# A minibinder against a helical face of a Paenibacillus DUF6155 protein

A methionine sits amid a run of hydrophobic side chains on one helix of the target, with acidic residues close by. The target is a DUF6155 family protein from Paenibacillus, possibly a single domain of it, and the binder is a 93-residue miniprotein with both helices and strands. Nothing here is measured: all structures and effects on binding are computational predictions.

Target sequence: MLKLSNSTIKKHLKNLTREELEAEILNMTKIYPIIQEHYFSILFPDSEEVLDKYKKIIEKELVHKGEILRYQIMKQAIKDFSNVSTNKGQIAELMIFTVECGVDFTLSYGDIDDEKSGGFGDGMMELYSDYLGYLEEEDPK

Starting binder: SPTLRARRDALEAKHEKVKKNPAFRHFRAMYLAVLKVIDEVEEQGLPFNPHGTKGNIDIDIDIDMDIDIDIDVDGQEIIIEEKDGKATIRIIN

Predicted complex (target, then binder):
């Protein structure tokens, strides 16, 4: 992983005017959606707009037509929202919502027969295959 | 909207039906973390309103979910360990 020290970054920033600092921040919000969402959360902390976006990501993974759950995508969505949001109540809500969806998903699927898994790497192989789209062609049961 | 306590009770009831189901294994650590979050909110006696959060919510939310999944690994055995509200994934060759 490439690392840049805070002191090196600060040395660069120290030489900028107020106007140049603002331009640099504004440019980052245009390039990086997560930074724009963070500032939206700062300015409108009670708005549910960003929370609803992340809830839809979670729902999409749980209503995906494949037989394999893409758990890694859901975990990343929660991590991203926890870094974006300034509203701890909304972070807690997304976590609660995700687990509620998870139990409902598991109940709707019933008991998954371990015999289908083949005995090794079962959960990860199903996620990997669904990510590549291989299991989307199978008849869901 | 249902109270946080009602949601907690519903979660526990549903969890009893799914806790040993292999499809739920990926949610176990998150379930434990969510119970801790709900308990902390209730213990502090704070109103929980995710749709309008004008009340002060001052809780420490532990969202450290250290699950590291290598999706490029074929034929390896994957072990999910859950301790102290955290899930850890190990890959055994």
């Amino acid at each position: 992983m490439l690392k840049l020290s805070n002191s090196t970054i600060k040395k660069h920033l120290k030489n900028l005017t107020r106007e140049e600092l603002e331009a640099e921040i504004l440019n980052m919000t245009k390039i990086y959606p997560i930074i724009q969402e963070h500032y939206f959360s700062i300015l409108f902390p009670d708005s549910e707009e960003v929370l609803d976006k992340y809830k839809k990501i979670i729902e999409k993974e749980l209503v995906h037509k494949g037989e394999i759950l893409r758990y890694q995508i859901m975990k990343q969505a929660i991590k991203d929202f926890s870094n974006v949001s300034t509203n701890k109540g909304q972070i807690a809500e997304l976590m609660i919502f995700t687990v509620e969806c998870g139990v409902d998903f598991t109940l709707s699927y019933g008991d998954i027969d371990d015999e289908k898994s083949g005995g090794f790497g079962d959960g990860m192989m199903e996620l990997y295959s669904d990510y590549l789209g291989y299991l989307e062609e199978e008849d869901p049961k | 909207s249902p109270t946080l306590r009602a949601r907690r009770d519903a979660l526990e009831a549903k969890h009893e039906k799914v806790k040993k189901n292999p499809a739920f294994r990926h949610f176990r650590a998150m379930y434990l973390a969510v119970l801790k979050v709900i308990d902390e909110v209730e213990e502090q006696g704070l109103p929980f309103n995710p749709h309008g959060t004008k009340g002060n919510i001052d809780i420490d939310i532990d969202i450290d979910m250290d699950i590291d999944i290598d999706i490029d690994v074929d034929g390896q055995e994957i072990i999910i360990e859950e301790k102290d509200g955290k899930a850890t994934i190990r890959i055994i060759n």

That methionine is target M95, and the hydrophobic surface continues through I96, V99, V103 and L107. The binder lays helices 1 and 2 along it. Each variant is made from, and compared with, the parent sequence, meaning the best design so far. Substitutions always refer to the binder.

## The helices and the acidic rim

The first variant is K14→L + H51→Y. In helix 1, K14 rests against target V103 and L107 and forms a salt bridge with D104, while the loop residue H51 hydrogen-bonds to target E48. The pair is predicted to impair binding. L14 keeps only V103, Y51 lies against target E48 and L51 without the hydrogen bond, and binder L11 loses V103 as the pose moves. Giving up polar partners for the acids probably costs something, though the two substitutions cannot be separated.

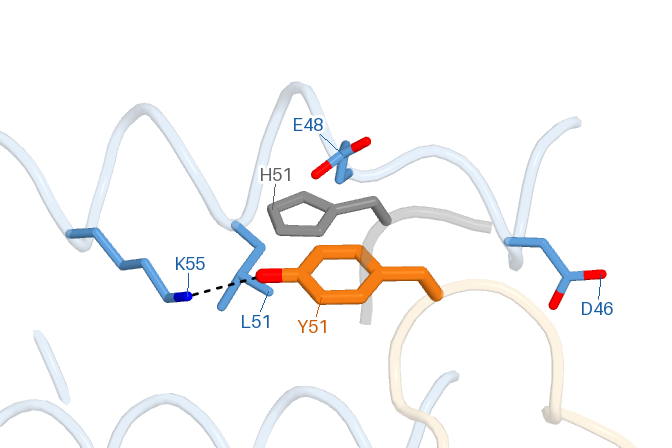
H51→Y near target D46, E48, L51 and K55, with the old side chain in gray, the new one in orange and target residues in blue. In every panel, a dashed line is a polar contact in that particular model; the discussion ignores those that don't recur across predictions.

F24→M replaces a helix 2 ring that lies on target V103 and T106. It is computed to be unfavorable. M24 reaches the same residues from a shifted pose, so the contacts alone do not explain the loss. A flat, rigid ring may cover this patch better than a flexible chain.

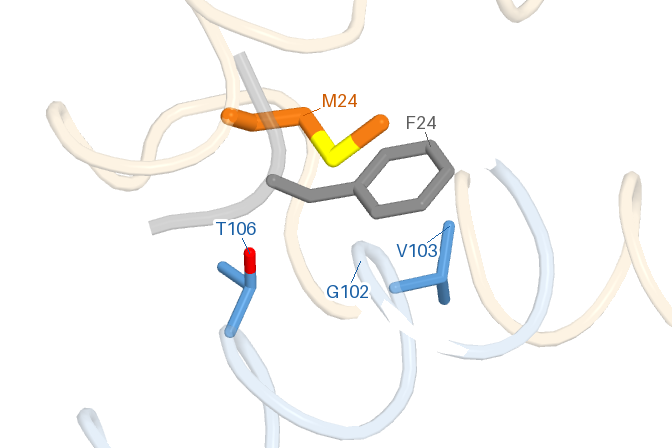
F24→M beside target G102, V103 and T106.

R7→F + G75→L alters a helix 1 arginine that forms salt bridges with target E93 and E100, along with a loop glycine that has no stable target contact. This variant is predicted to impair binding severely, and no reliable arrangement of the complex emerges. Phenylalanine cannot pair with the glutamates, although losing the glycine could also strain the binder's loop.

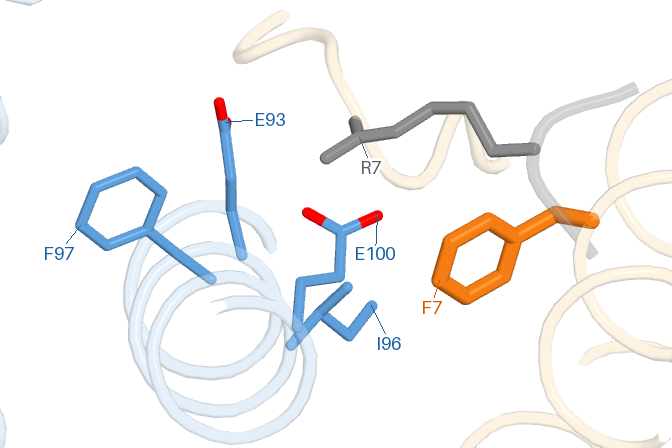
R7→F among target E93, I96, F97 and E100.

R7→K alone swaps the partner of target E93 and E100 for another positive residue. It is computed to be strongly unfavorable, again without a dependable pose. Charge alone seems insufficient. Arginine's longer reach and broad guanidinium group, which donates hydrogen bonds in several directions, may be needed to span both glutamates.

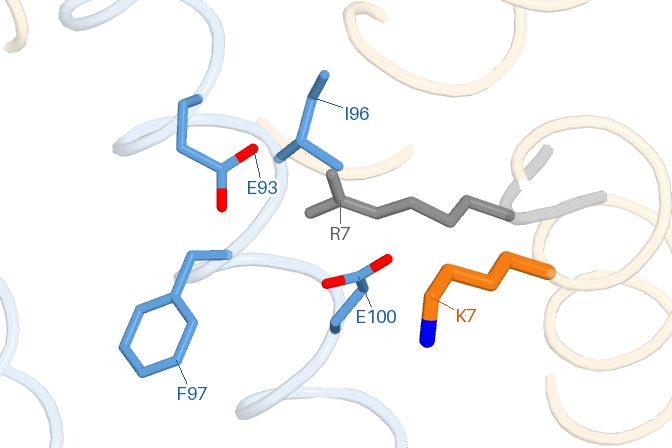
R7→K with target E93, I96, F97 and E100, the variant laid onto the earlier design's pose.

R7→A + I78→V removes the same arginine from its glutamates and shortens a strand 3 residue with no lasting target contact. Binding is predicted to be greatly impaired, and the binder's placement is again uncertain. The valine's share is unknown, but every replacement of R7 gives this result, which suggests that its salt bridges anchor the complex.

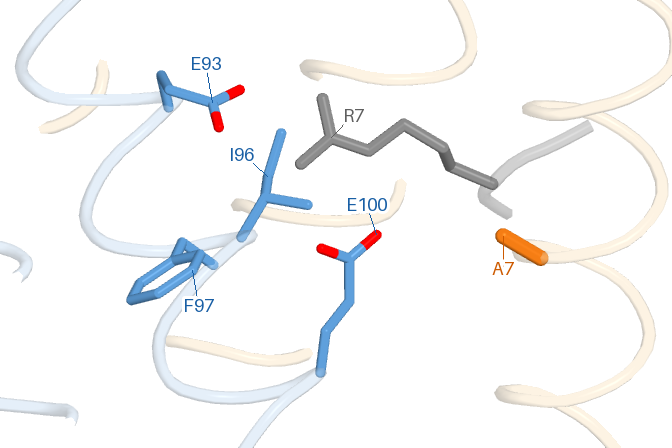
R7→A with target E93, I96, F97 and E100, the variant overlaid on the earlier design's pose.

## Helix 2 and strand 1

In F27→M + I61→L, the helix 2 phenylalanine starts out among target L69, Y71, M74 and G102, and the strand 1 isoleucine only grazes target I91 and M95. The pair is computed to be about neutral, so the starting design remains the parent sequence. As the binder resettles, M27 meets target Y71, T98, V99 and G102, and L61 meets K88 and I91. Binder H26 loses its backbone hydrogen bond to target Y71. Both positions stay hydrophobic, and gains may offset losses.

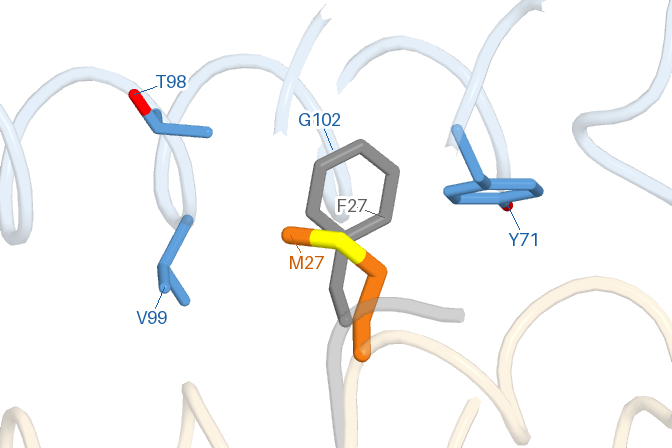
F27→M near target Y71, T98, V99 and G102, with the old binder laid onto the new pose.

Next is V37→L + M65→D. V37 in helix 2 just reaches target A92, and the loop residue M65 brushes target K75. Together they are predicted to improve binding, and both enter the parent sequence. L37 now sits against A92, while D65 remains at the margin of K75. The pose adjusts, bringing binder I59 onto target I91 and M95 and binder I61 onto S82, though binder F48 leaves G89. Leucine may fill a gap and aspartate may suit the nearby lysine, but neither is tested alone.

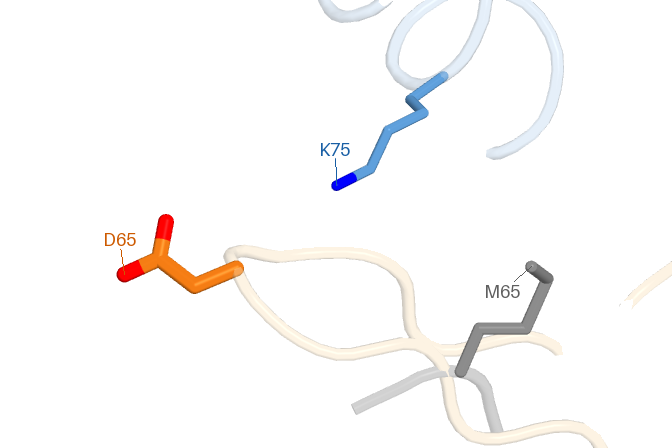
M65→D beside target K75, with the old binder superposed on the new pose.

## The turn into helix 2

N21→S + A23→I changes a loop asparagine that rests on target T106 and a helix 2 alanine that lightly touches target T106 and I112. Predicted binding is essentially unchanged. I23 extends to target F105, T106 and Y109, but S21 only skims T106 and M125, and binder F24 slips off T106. Contact seems to be redistributed with little net gain.

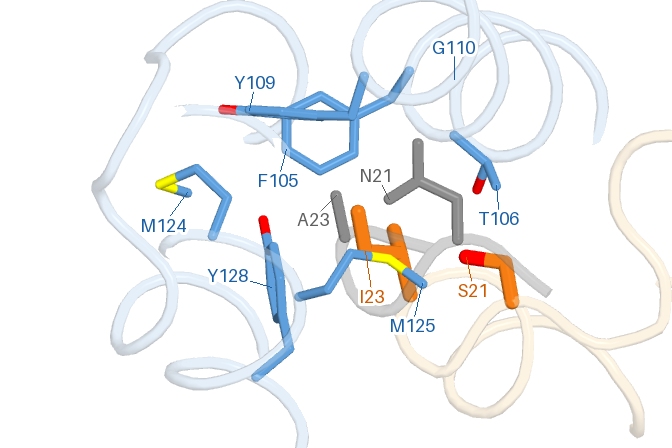
A23→I and N21→S near target F105, T106, Y109, G110, M124, M125 and Y128.

N21→S + H51→A shortens two loop residues, which in this parent lie against target T106 and E48 respectively. The computed effect is neutral. S21 has only glancing contact with target T106, G110 and D111, as does A51 with D46 and N87. Neither original side chain appears essential here, which hints that the K14 substitution, or the bulk of tyrosine, accounts for the first variant's loss.

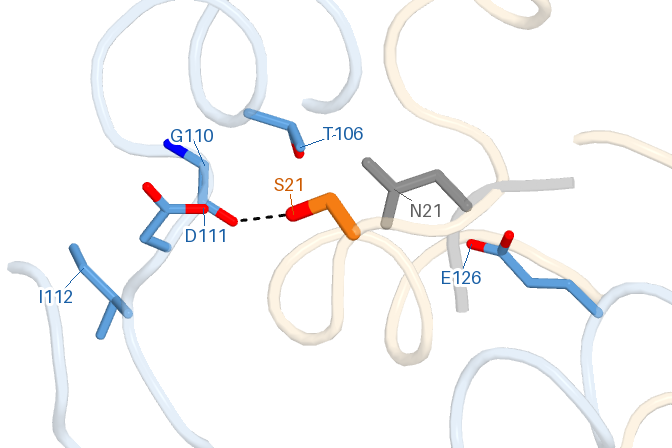
N21→S near target T106, G110, D111, I112 and E126.

A23→I is then tried alone, enlarging the alanine at the fringe of target T106 and I112. It is predicted neither to improve nor to impair binding. I23 again lies on target F105, T106 and Y109. In the altered pose, binder K86 gains a salt bridge with target E126, while binder F48 loses I96. There is room for a larger residue, but filling it may loosen packing elsewhere.

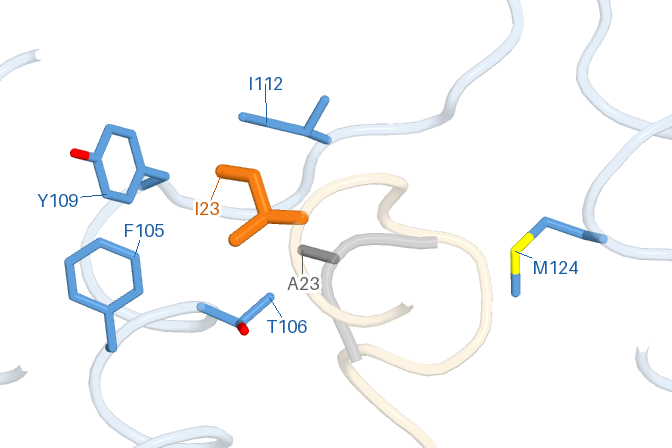
A23→I beside target F105, T106, Y109, I112 and M124.

## The hydrophobic center and its surroundings

F27→I + I63→W replaces the ring now touching target L62, M74 and G102, and a strand 1 isoleucine lying along target K75 and I78. The combination is computed to be unfavorable. I27 moves to target Y71, G102 and V103, and W63 retains only K75. Binder F24 loses V103 and T106, and H26 loses its hydrogen bond to Y71. Either the branched residue at 27 or the bulky one at 63 could be unseating helix 2.

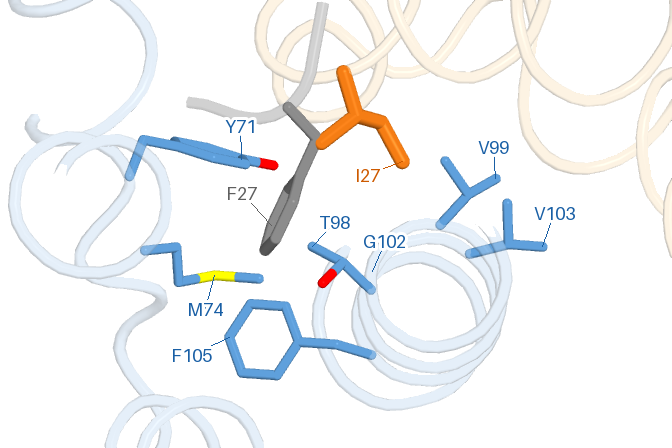
F27→I among target Y71, M74, T98, V99, G102, V103 and F105.

N21→S + M30→F pairs the substitution next to target T106 with one in helix 2, where M30 contacts target I78 and T98. Predicted binding stays about level. S21 hardly reaches T106, while F30 keeps the methionine's partners and adds target M95 and V99. Binder F27 and Y31 gain packing, and P50 gains a backbone hydrogen bond to target Q90. Against that, F24 loses T106, F27 loses L62 and H26 loses its bond to Y71. The ring seems to fit at its neighbors' expense.

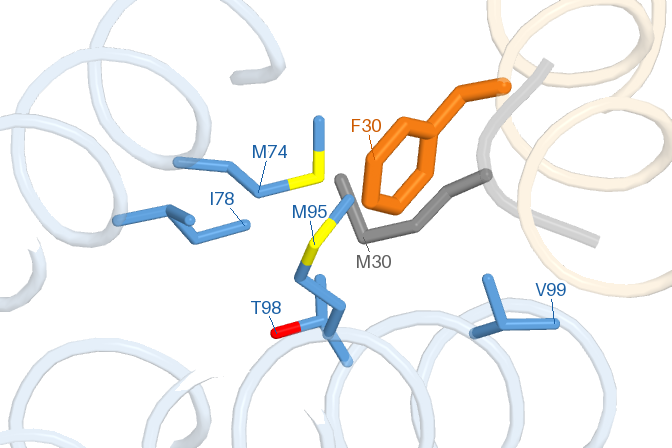
M30→F among target M74, I78, M95, T98 and V99.

R90→K changes a strand 4 residue that has no persistent target contact. It is computed to make little difference. K90 also stays clear of the target, although binder R25 picks up target F120. Unlike at position 7, the exchange is tolerated, presumably because no interface salt bridge depends on it.

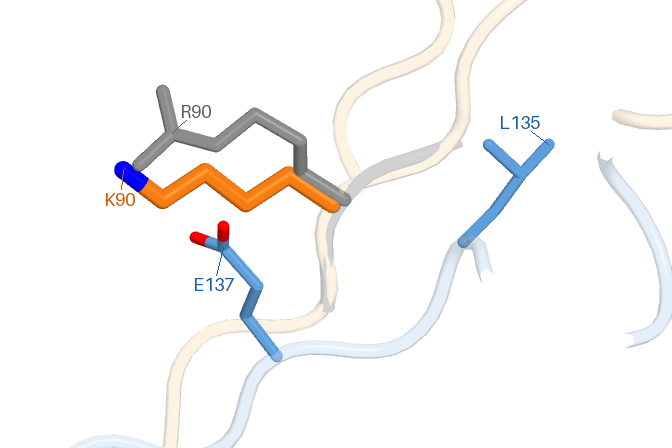
R90→K with target L135 and E137, the old binder laid onto the new pose.

F24→L + I61→E replaces the ring covering target G102, V103 and T106 and the isoleucine against target S82 and M95. A large impairment of binding is predicted. L24 holds only V103, and E61 makes no stable contact. The binder shifts, with K14 leaving target V103 and H26 leaving Y71. A smaller side chain at 24 and a charge facing a hydrophobic surface could both contribute.

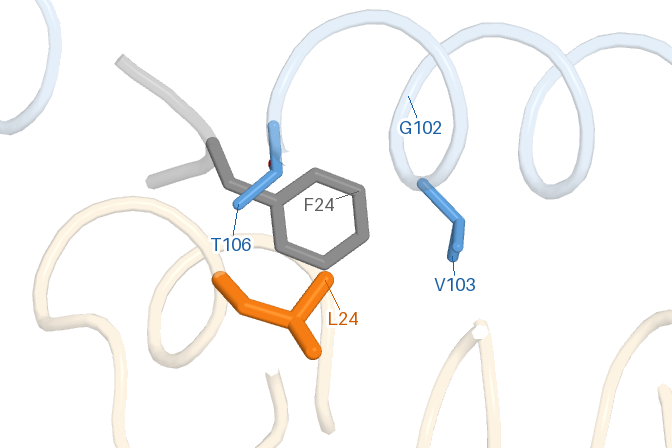
F24→L beside target G102, V103 and T106.

## Around target M95 and I96

F48→W enlarges a loop aromatic that sits on target A92 and I96. The result is computed to be neutral. W48 keeps those partners and adds target E93, and in the shifted pose binder H15 and R28 reach target Y131. This edge of the site seems to accept either ring, with no clear reward for the extra area.

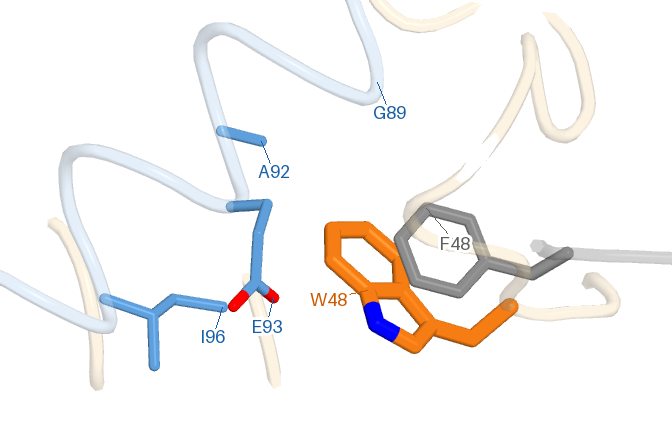
F48→W near target G89, A92, E93 and I96.

V34→A trims a helix 2 residue that presses against target M95, I96 and V99. It is computed to be favorable and is carried into the parent sequence. A34 itself makes only faint contact with M95 and I96. As the binder repositions, however, its A33 settles onto target M95 and its I59 onto K88, while I61 leaves S82. The valine may have been holding the surfaces apart, and alanine's greater helix propensity could also help.

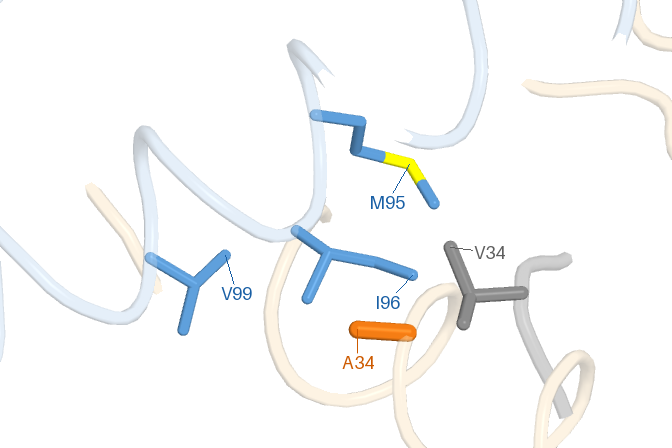
V34→A facing target M95, I96 and V99.

## The loops and strand 1

T53→V exchanges a hydroxyl for a methyl group at a loop position with no regular target contact. No appreciable change in binding is predicted. The pose moves, but V53 stays off the target too, which probably explains the indifference.

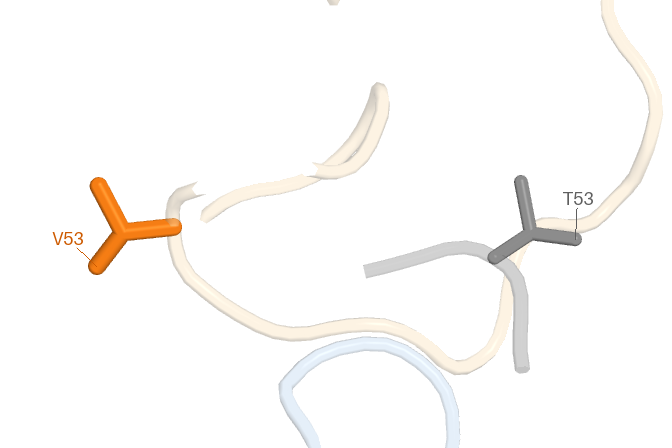
T53→V with the old binder laid onto the new pose and no target residue close enough to be drawn.

N21→S + A23→I is repeated on the current parent, where N21 rests on target T106 and A23 grazes it. Once more the pair is computed to be neutral. I23 reaches target F105, T106 and Y109, while S21 loosens from T106 and binder F24 loses it. Binder T88 also meets target Y134. The same trade around T106 appears to operate with alanine at 34.

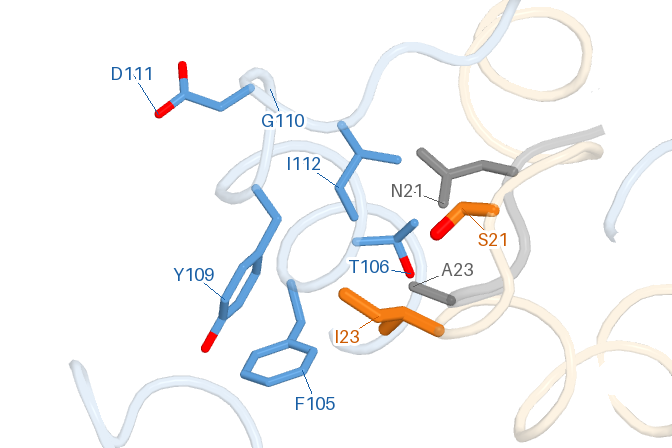
A23→I and N21→S near target F105, T106, Y109, G110, D111 and I112.

I61→Q puts an amide in place of the isoleucine that now nestles against target I78, I91 and M95. It is predicted to impair binding. Q61 finds no steady partner, and the pose changes: binder M30 and A33 lose target M95, and binder D58 loses its salt bridge with target K88. With the earlier leucine and glutamate variants, this suggests that position 61 needs a nonpolar side chain to hold strand 1 against the target.

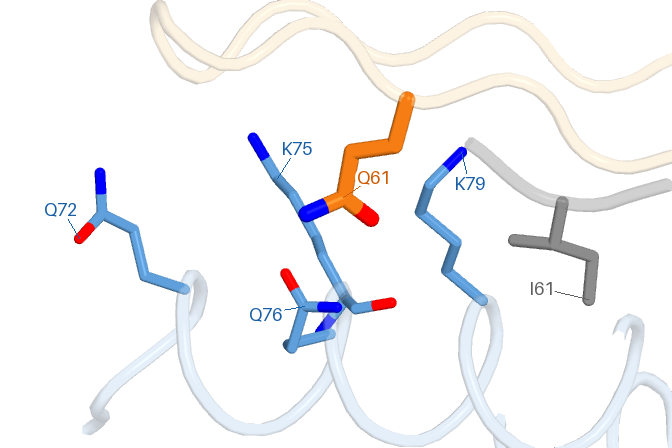
I61→Q with target Q72, K75, Q76 and K79, the old binder overlaid on the new pose.

## What the target wants

The best design overall carries V34→A + V37→L + M65→D. It is predicted to bind far better than the starting design, and its interface is modelled with confidence.

Final binder: SPTLRARRDALEAKHEKVKKNPAFRHFRAMYLAALKLIDEVEEQGLPFNPHGTKGNIDIDIDIDDDIDIDIDVDGQEIIIEEKDGKATIRIIN

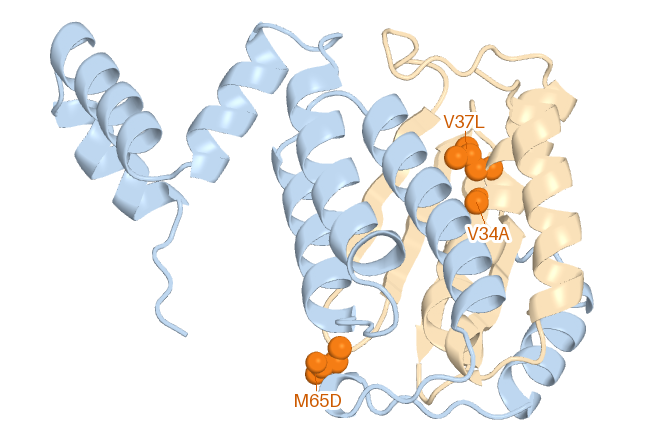
The whole final complex, with the target in pale blue, the binder in pale orange and the side chains that differ from the start as orange spheres.

The predictions favor a broad hydrophobic interface held by salt bridges at its rim. The clearest requirement is arginine at binder position 7, between target E93 and E100, where even lysine does not substitute. Binder K14 with target D104, D58 with K88 and D64 with K79 complete the charged rim, though none is tested alone.

In helix 2, the predictions favor phenylalanine at 24 over target G102, V103 and T106, and sizable hydrophobic residues at 27 and 30, facing target M74, I78 and T98. Position 34, opposite target M95 and I96, does better with alanine than valine. Leucine at 37 and aspartate at 65 are supported only as a pair. In strand 1, I59, I61 and I63 cover the surface around target I78, I91 and M95, and the loop aromatic at 48 covers A92 and I96.

The changes to avoid, by these predictions, are replacing R7, removing the ring at 24 and putting a polar or charged residue at 61. K14→L + H51→Y and F27→I + I63→W are also disfavored as pairs. Extra bulk at 23, 30 or 48 adds local contact without a computed benefit, and conservative changes at 53 and 90, away from the interface, make little difference.